User: What surface does this antibody Fv cover on its target, an acyl carrier protein from Eubacteriales?

Target: MGWKYFRMVNLFERSNENKLWIKNKVKEKRKEEIIMTERMKEIVAEALNVEIETLKEDTSFKEDLGADSLDLFELVMAFEEEFGVEILSEDLEKITTIKDAAAYMEAHKE

Starting design: VH: QVQLVQSGAEVKKPGASVKVSCKAFGYTFTDHFMHWVRQAPGQGLEWVGWINPELNVTRYAQKFQGRVTMTRDTSISTAYMELSRLRSDDTAVYYCARGLRGYLNALDSWGQGTMVTVSS VL: DIQMTQSPSSVSASVGDRVTIACQASQYILNDVNWYQQRPGKAPQLLIYKTSNLHSGVPSRFSGSGSGTDFTLTINSLQPEDFATYYCQQYYNGPLTFGGGTKLEIK

Predicted structure:
Amino acid sequence: MGWKYFRMVNLFERSNENKLWIKNKVKEKRKEEIIMTERMKEIVAEALNVEIETLKEDTSFKEDLGADSLDLFELVMAFEEEFGVEILSEDLEKITTIKDAAAYMEAHKE
Amino acid sequence: QVQLVQSGAEVKKPGASVKVSCKAFGYTFTDHFMHWVRQAPGQGLEWVGWINPELNVTRYAQKFQGRVTMTRDTSISTAYMELSRLRSDDTAVYYCARGLRGYLNALDSWGQGTMVTVSS
Amino acid sequence: DIQMTQSPSSVSASVGDRVTIACQASQYILNDVNWYQQRPGKAPQLLIYKTSNLHSGVPSRFSGSGSGTDFTLTINSLQPEDFATYYCQQYYNGPLTFGGGTKLEIK
């Protein structure tokens, strides 16, 4: 009876510690995504000569900011250099917003 | 029924500025880029730049950079192009032209044109 | 800047003829070409966007083709209202640039 009670209490405490640990890890990941997104906005504002205040996560490089093929190529290279992640050429058409770029970088970092 | 109506003809001296207006009808003004294209007498078409009226973002051909300013007033669905330090080779018809939704660099509706004459 | 070279600069043709207008880019531009018609004294009108897509209301006798550097506009069975100047335009890289135009005249 005693050892099963202590074991059950231990498992409960470990379960609560795991939930807290997961919550803290999610909070840290979200914070890193926010920092990355703000850095991307700075790069975009400079490259396309736009006010940073006009940029949102869902702002489209092409449809909202009128980026042409050369602009997109240079943006992608700037993102690759800043964040150390290679963007595969077949994935370029899928990256249309700052949010898309951030998600791609996050999914492909080591 | 999309329509772009431009301001009237202008005669200017070298060194002056001109501001051409373009009022949009029949569509949501902020949903389309507005381009400006000019045509010298007997010549072809030359792109000047565009404005995204929603975001107030502009882009100009490099040869006009520093002399052209594109603006808009969304409350009256009107785009403007101002060209400064005019010279005789700026004599042209100036068109506003709307970008096609989804193909922003295809110019699907054009104003009637504004003749700007620069002469001494 | 990307140069767009149109040929011929002018062409004389009869009603019912087939006319082909060529446009060559100074570099590869994928399929990033539009075509416009400008009647005398009028603003240009969009005919074709992204090489081969017919704009709404444009007659099916107009067609576009090409890729890379070489593009064509074809008018099958020329009509009296087709007498105009035709321009190609690239949008691959800024600035947007137009061809020098092809003037189509009646014989």
């Amino acid at each position: 009876m005693g050892w099963k009670y202590f074991r059950m209490v231990n498992l409960f405490e470990r379960s609560n510690e795991n939930k807290l640990w997961i919550k803290n890890k999610v909070k840290e990941k979200r914070k890193e995504e926010i920092i990355m997104t703000e850095r991307m906005k700075e790069i975009v504002a400079e490259a396309l000569n736009v006010e940073i205040e006009t940029l949102k996560e869902d702002t489209s490089f092409k449809e909202d900011l009128g980026a042409d093929s050369l602009d997109l190529f240079e943006l992608v290279m700037a993102f690759e250099e800043e964040f150390g992640v290679e963007i595969l050429s077949e994935d370029l058409e899928k990256i249309t917003t700052i949010k898309d770029a951030a998600a791609y970088m996050e999914a492909h970092k080591e | 029924q999309v329509q772009l109506v431009q301001s009237g003809a202008e005669v200017k001296k070298p060194g002056a500025s001109v501001k051409v207006s373009c009022k949009a009808f029949g569509y949501t003004f902020t949903d389309h880029f507005m381009h400006w294209v000019r045509q010298a007498p007997g010549q072809g078409l030359e792109w000047v730049g565009w404005i995204n009226p929603e975001l107030n973002v502009t882009r100009y051909a490099q040869k006009f950079q520093g002399r052209v300013t594109m603006t808009r007033d969304t409350s009256i669905s009107t785009a403007y192009m101002e060209l400064s330090r005019l010279r005789s080779d700026d004599t042209a018809v100036y068109y506003c032209a709307r970008g096609l939704r989804g193909y922003l660099n295809a110019l699907d509706s054009w104003g009637q044109g504004t003749m700007v004459t620069v002469s001494s | 800047d990307i140069q767009m070279t149109q040929s011929p600069s002018s062409v004389s043709a009869s009603v019912g003829d087939r006319v082909t207008i060529a446009c060559q880019a100074s570099q590869y531009i994928l399929n990033d070409v539009n075509w416009y018609q400008q009647r005398p004294g009028k603003a240009p009108q969009l005919l074709i966007y992204k090489t081969s897509n017919l704009h709404s209301g444009v007659p099916s006798r107009f067609s576009g083709s090409g890729s890379g550097t070489d593009f064509t506009l074809t008018i099958n069975s020329l009509q009296p209202e087709d007498f105009a100047t035709y321009y190609c335009q690239q949008y691959y890289n800024g600035p947007l640039t137009f061809g020098g135009g092809t003037k189509l005249e009646i014989k």

Advisor: It covers a largely acidic patch running from helical Lys62, Glu63, Asp64 and Leu65, through a loop bearing Gly66 and Asp68, into helical Ser69, Leu70 and Asp71. Numbering is sequential along each chain, with no antibody scheme applied. The structures and binding effects here are all computed predictions, and none is an experimental measurement.

User: With the starting design as the current lead, does binding rise after heavy-chain F33Y?

Advisor: No, predicted binding falls sharply. Phe33 in CDR-H1 rests against the target's Glu63, Asp64 and Gly66, whereas the tyrosine design has no reliable bound arrangement. Tyrosine adds only a hydroxyl, so the ring's tip may lack the room or the partner for a polar group.

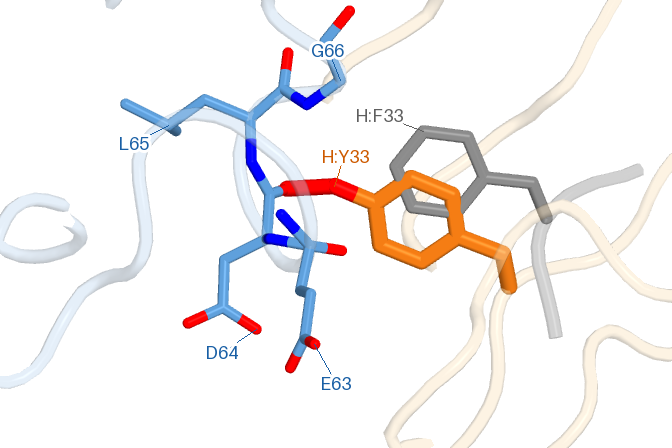
Heavy-chain F33Y, with the old side chain gray, the new one orange, and target Glu63, Asp64, Leu65 and Gly66 blue. The close-ups each come from a single predicted structure, whose polar contacts are dashed; only those that persist from model to model count as bonds in the text.

User: Is the light-chain N93P design worse at binding than the current lead?

Advisor: Yes, it is predicted to be far worse. Asn93 in CDR-L3 lies against target Leu70, and with proline the docking becomes uncertain. Its neighbours on both sides hydrogen-bond to the target through their backbones, a geometry that proline's rigid ring may distort.

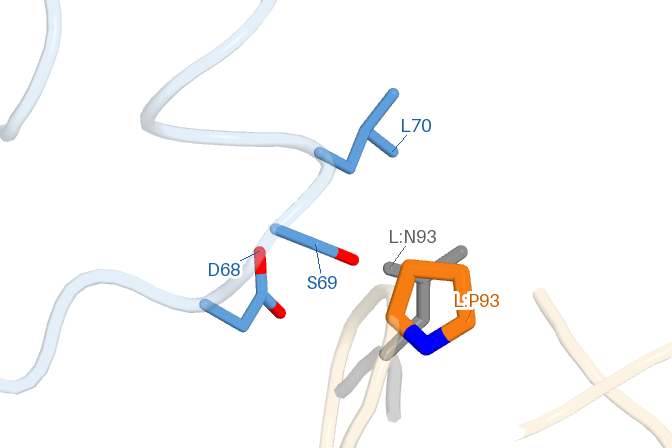
Light-chain N93P beside target Asp68, Ser69 and Leu70.

User: Would light-chain N93D be a gain or a loss for binding?

Advisor: A large predicted loss. Aspartate is shaped much like the asparagine that meets target Leu70, yet no dependable complex emerges. Charge is the likely cause, since a carboxylate would sit beside a hydrophobic side chain and near the target's Asp68 and Asp71.

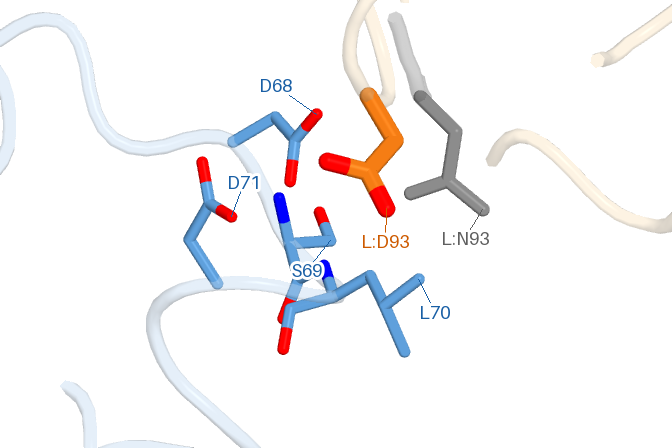
Light-chain N93D laid onto the earlier design's pose, with target Asp68, Ser69, Leu70 and Asp71.

User: Is heavy-chain W50I a neutral change as far as binding goes?

Advisor: No, it is modelled as highly detrimental. Tryptophan at this CDR-H2 position covers target Leu65 and Gly66, and isoleucine leaves the binder's placement unresolved. Glycine exposes backbone that a broad ring can lie against, and a smaller, branched side chain probably cannot span that surface.

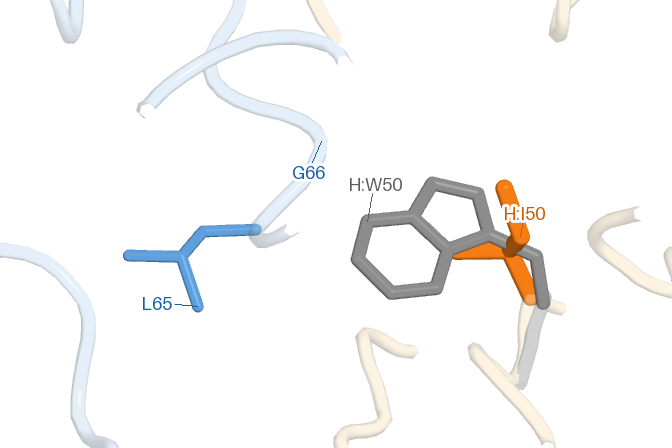
Heavy-chain W50I superimposed on the earlier design's pose, with target Leu65 and Gly66.

User: Could heavy-chain F33S boost affinity for the target?

Advisor: No, it is expected to reduce binding greatly. Serine removes the ring that meets target Glu63, Asp64 and Gly66, and the design finds no convincing fit. Such a small polar group plausibly leaves a gap.

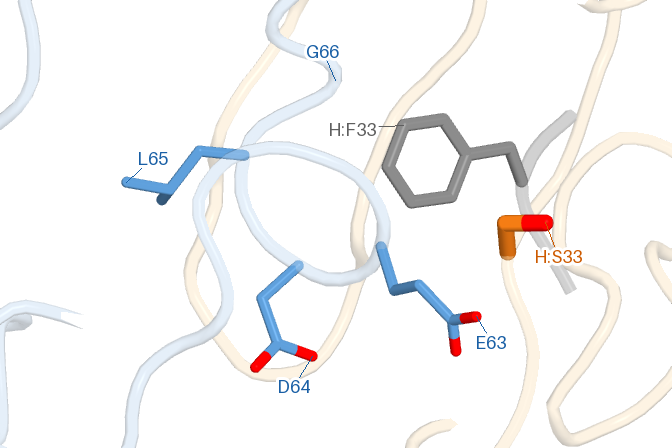
Heavy-chain F33S near target Glu63, Asp64, Leu65 and Gly66.

User: Determine whether binding rises after heavy-chain R59L.

Advisor: It falls steeply in the prediction. Arg59 in CDR-H2 forms a salt bridge with target Asp71, which leucine cannot make, and the bound position becomes doubtful. This suggests that a positive charge here helps anchor the binder on the acidic patch.

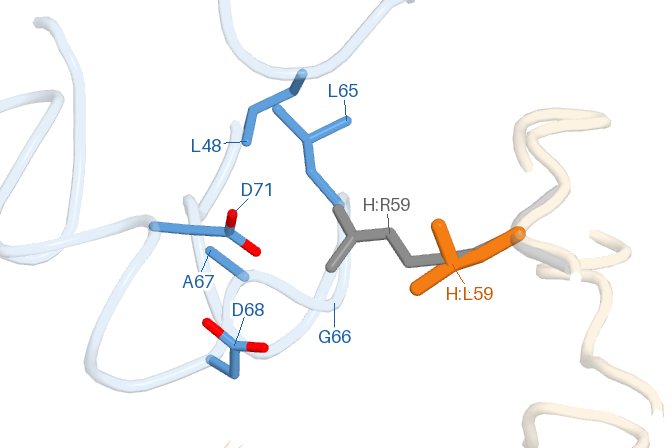
Heavy-chain R59L laid onto the earlier design's pose, with target residues including Leu65, Asp68 and Asp71.

User: Does the heavy-chain L55Y design bind less well than the current lead?

Advisor: Yes, its computed binding is much worse. Leu55 in CDR-H2 sits against target Asp64, while tyrosine yields no trustworthy interface. The larger ring and its hydroxyl may fit poorly in a space that suits leucine.

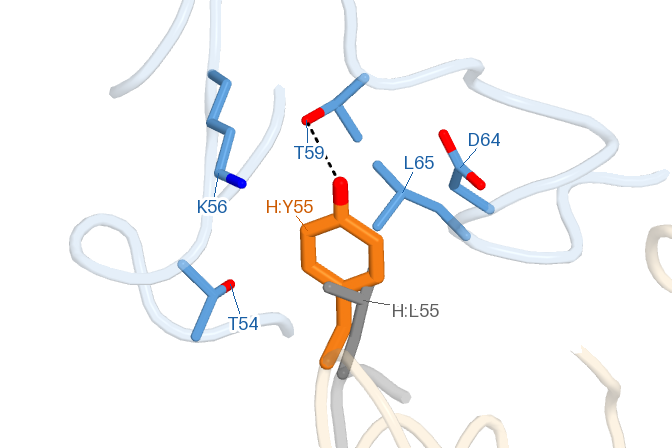
Heavy-chain L55Y among target Thr54, Lys56, Thr59, Asp64 and Leu65.

User: Would heavy-chain F33H be a gain or a loss?

Advisor: A heavy loss in predicted binding. Phenylalanine's packing against target Glu63, Asp64 and Gly66 gives way to an ill-defined complex. Histidine, tyrosine and serine differ in size but all add polarity, which points to a preference for a nonpolar ring.

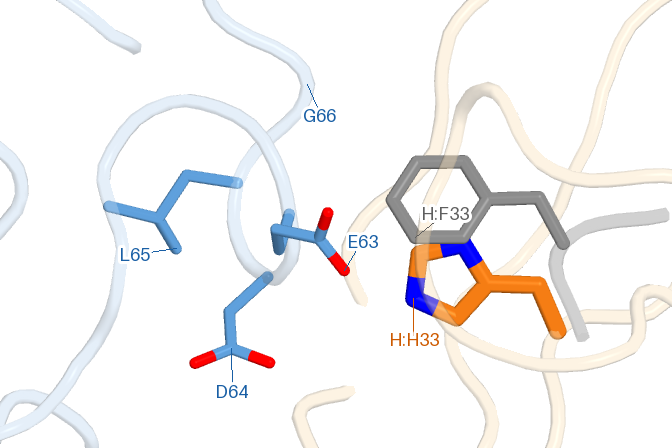
Heavy-chain F33H beside target Glu63, Asp64, Leu65 and Gly66.

User: Is heavy-chain R59V neutral for binding?

Advisor: No, it is predicted to be very damaging. Valine cannot replace the salt bridge to target Asp71, and the design has no settled docking. As with leucine, a hydrophobic group seems a poor substitute for arginine's reach and charge.

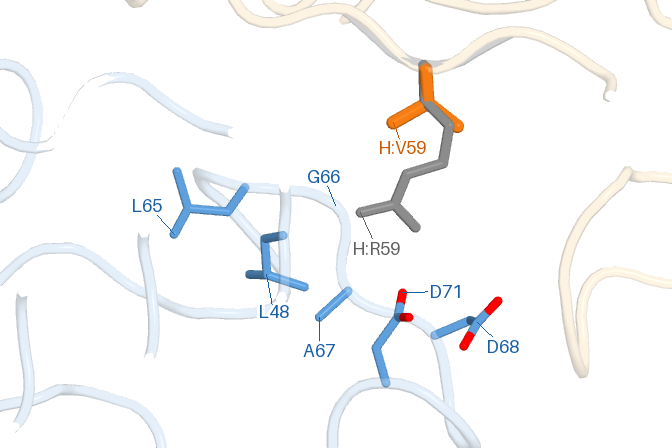
Heavy-chain R59V superimposed on the earlier design's pose, with target residues including Leu65, Asp68 and Asp71.

User: Could heavy-chain N52H strengthen binding?

Advisor: No, the expected effect is a severe weakening. Asn52 in CDR-H2 hydrogen-bonds to the backbone of target Asp64, and the histidine design cannot be placed with confidence. Histidine can form hydrogen bonds too, but its bulkier ring probably misses the required distance and angle.

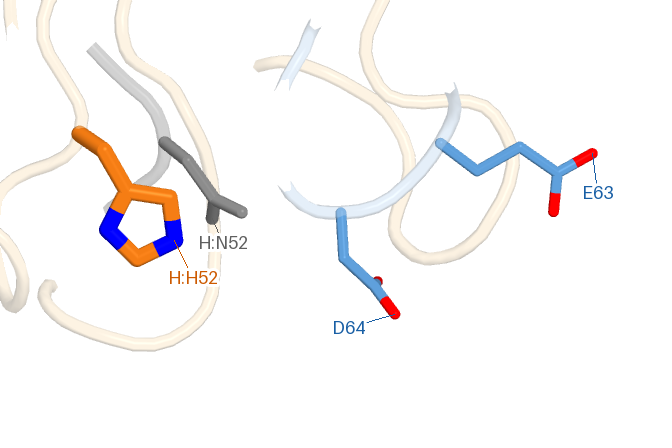
Heavy-chain N52H next to target Glu63 and Asp64.

User: Does binding rise after heavy-chain L55H?

Advisor: No, modelled binding drops a long way. Leucine's contact with target Asp64 has no clear successor, because the whole arrangement becomes uncertain. Together with tyrosine, histidine suggests that rigid rings bearing polar atoms suit this position poorly.

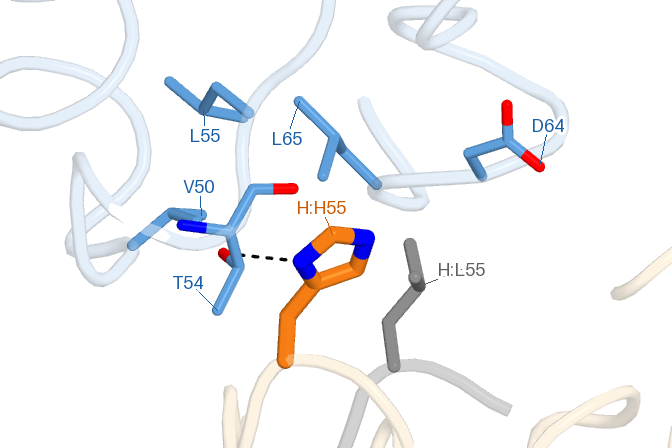
Heavy-chain L55H with target residues including Val50, Thr54, Asp64 and Leu65.

User: Is the heavy-chain L104I design worse at binding than the current lead?

Advisor: No, it is predicted to be better, and it replaces the starting design as the current lead. Leu104 in CDR-H3 touches target Lys62 and Gly66, while isoleucine keeps only Gly66. The contacts do not explain the gain, though branching closer to the backbone might steady the loop.

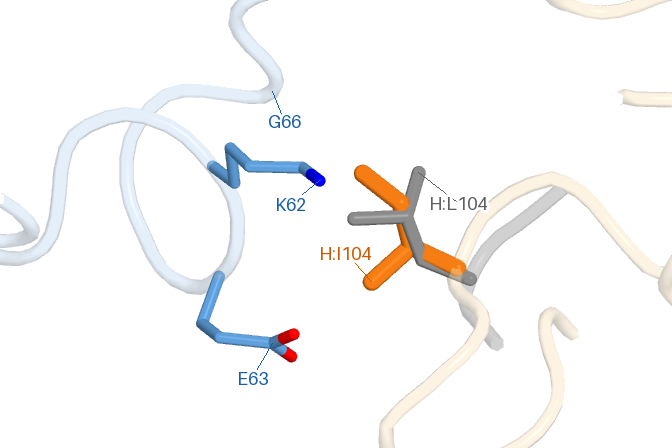
Heavy-chain L104I beside target Lys62, Glu63 and Gly66.

User: Would adding light-chain Y92F be a gain or a loss?

Advisor: A predicted gain, so it joins heavy-chain L104I in the current lead. Tyr92 in CDR-L3 rests on target Ser69 and shares a backbone-to-backbone hydrogen bond with it. Phenylalanine keeps these and extends the backbone bonding to target Leu70. Elsewhere, heavy-chain Arg59 gains a salt bridge with target Asp68, which light-chain Asn93 now also touches. Losing the hydroxyl may let the loop seat more closely against the helix.

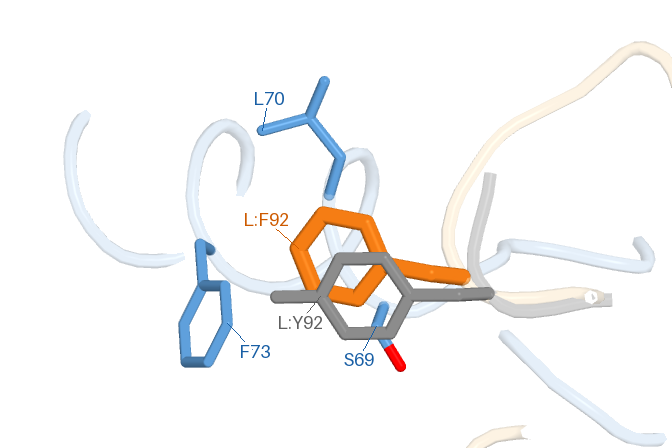
Light-chain Y92F near target Ser69, Leu70 and Phe73.

User: Is light-chain N93I a neutral change for binding?

Advisor: No, it is computed to be beneficial, and the current lead takes it on. Asparagine contacts target Asp68 and Leu70, whereas isoleucine meets only Leu70, and light-chain Phe92 gains further hydrogen bonding from its backbone to target Ser69. Pairing a hydrophobic side chain with leucine, without proline's backbone constraint, plausibly helps. The gain comes despite lost heavy-chain contacts: Leu55 with target Thr54, Ile104 with target Gly66, and the Arg59 salt bridge to target Asp68.

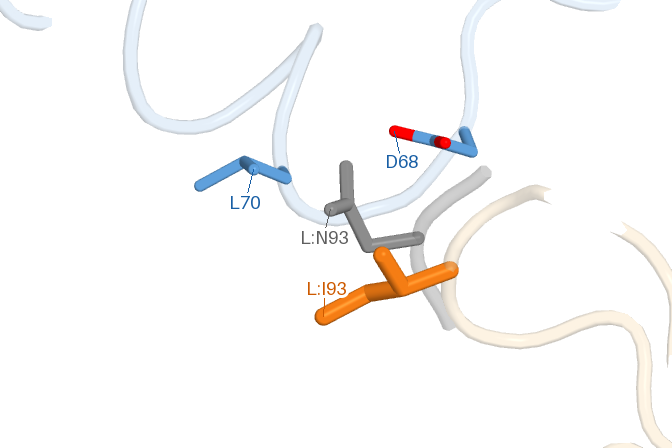
Light-chain N93I beside target Asp68 and Leu70.

User: Could light-chain D32E boost affinity?

Advisor: No, predicted binding stays about level, and the current lead is unchanged. Asp32 in CDR-L1 only grazes target Ser69, and glutamate brushes both Ser69 and Lys62. The charge is preserved, and the extra reach apparently adds too little contact to matter.

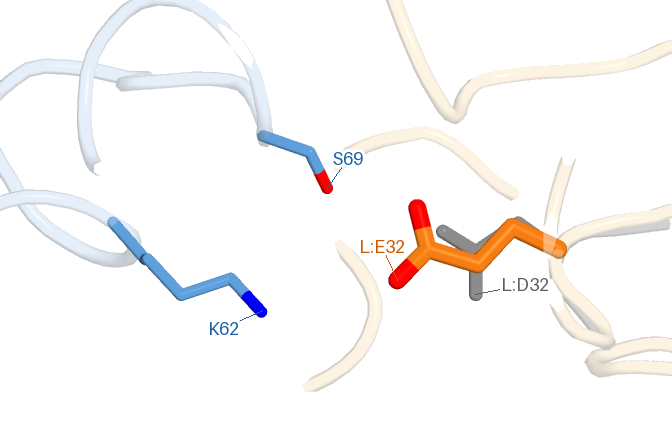
Light-chain D32E near target Lys62 and Ser69.

User: Determine whether binding rises after light-chain D32T.

Advisor: It is predicted to fall, so the current lead keeps aspartate. The faint touch on target Ser69 gives way to no consistent contact, and heavy-chain Ile104 loses the packing against target Glu63 that it has in the current lead. Since glutamate is tolerated, an acidic group here may indirectly support the neighbouring CDR-H3.

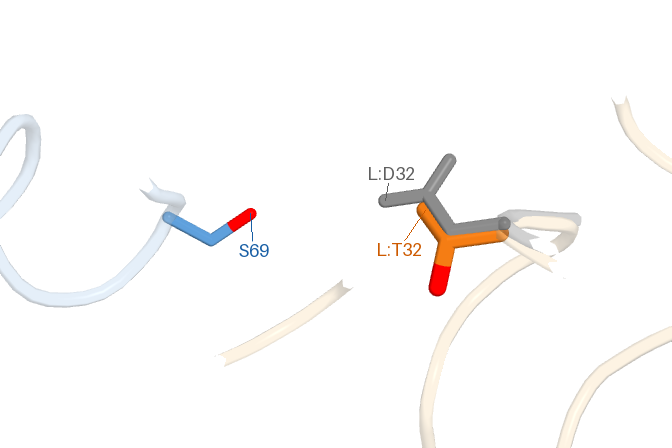
Light-chain D32T next to target Ser69.

User: Which design ranks highest overall?

Advisor: The one carrying heavy-chain L104I and light-chain Y92F/N93I. Its predicted binding is far better than the starting design's, and its interface is modelled with confidence.

Final design: VH: QVQLVQSGAEVKKPGASVKVSCKAFGYTFTDHFMHWVRQAPGQGLEWVGWINPELNVTRYAQKFQGRVTMTRDTSISTAYMELSRLRSDDTAVYYCARGLRGYINALDSWGQGTMVTVSS VL: DIQMTQSPSSVSASVGDRVTIACQASQYILNDVNWYQQRPGKAPQLLIYKTSNLHSGVPSRFSGSGSGTDFTLTINSLQPEDFATYYCQQYFIGPLTFGGGTKLEIK

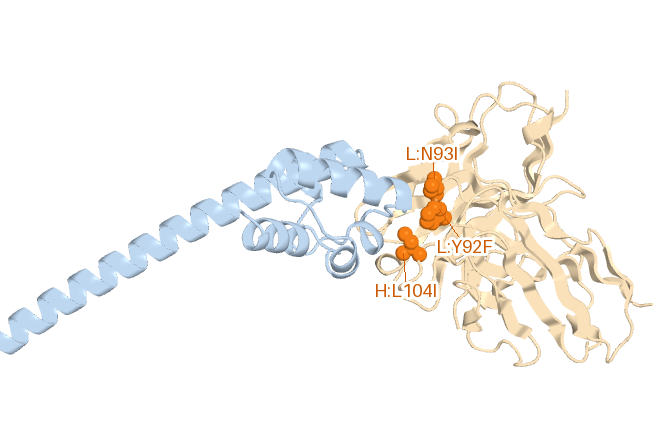
The whole final complex, with the target pale blue, the binder pale orange, and the side chains that differ from the start as orange spheres.

User: What does this target want from a binder?

Advisor: Over the target's Glu63 to Gly66, the predictions favor the aromatic faces of heavy-chain Phe33 and Trp50, flanked by aliphatic Leu55 and Ile104, with heavy-chain Val57 against target Val50. They also favor a compact amide at heavy-chain Asn52 for the backbone of target Asp64, and a long, positive side chain at heavy-chain Arg59 for target Asp71.

Along the target's Asp68 to Leu70, they favor backbone hydrogen bonds from light-chain Phe92 and Gly94, with nonpolar side chains at light-chain Phe92 and Ile93. Light-chain position 32 fares better with either acidic residue than with threonine.

They weigh against polar replacements for heavy-chain Phe33, a smaller side chain for Trp50, polar rings for Asn52 or Leu55, and uncharged aliphatic groups for Arg59, as well as proline or aspartate at light-chain position 93.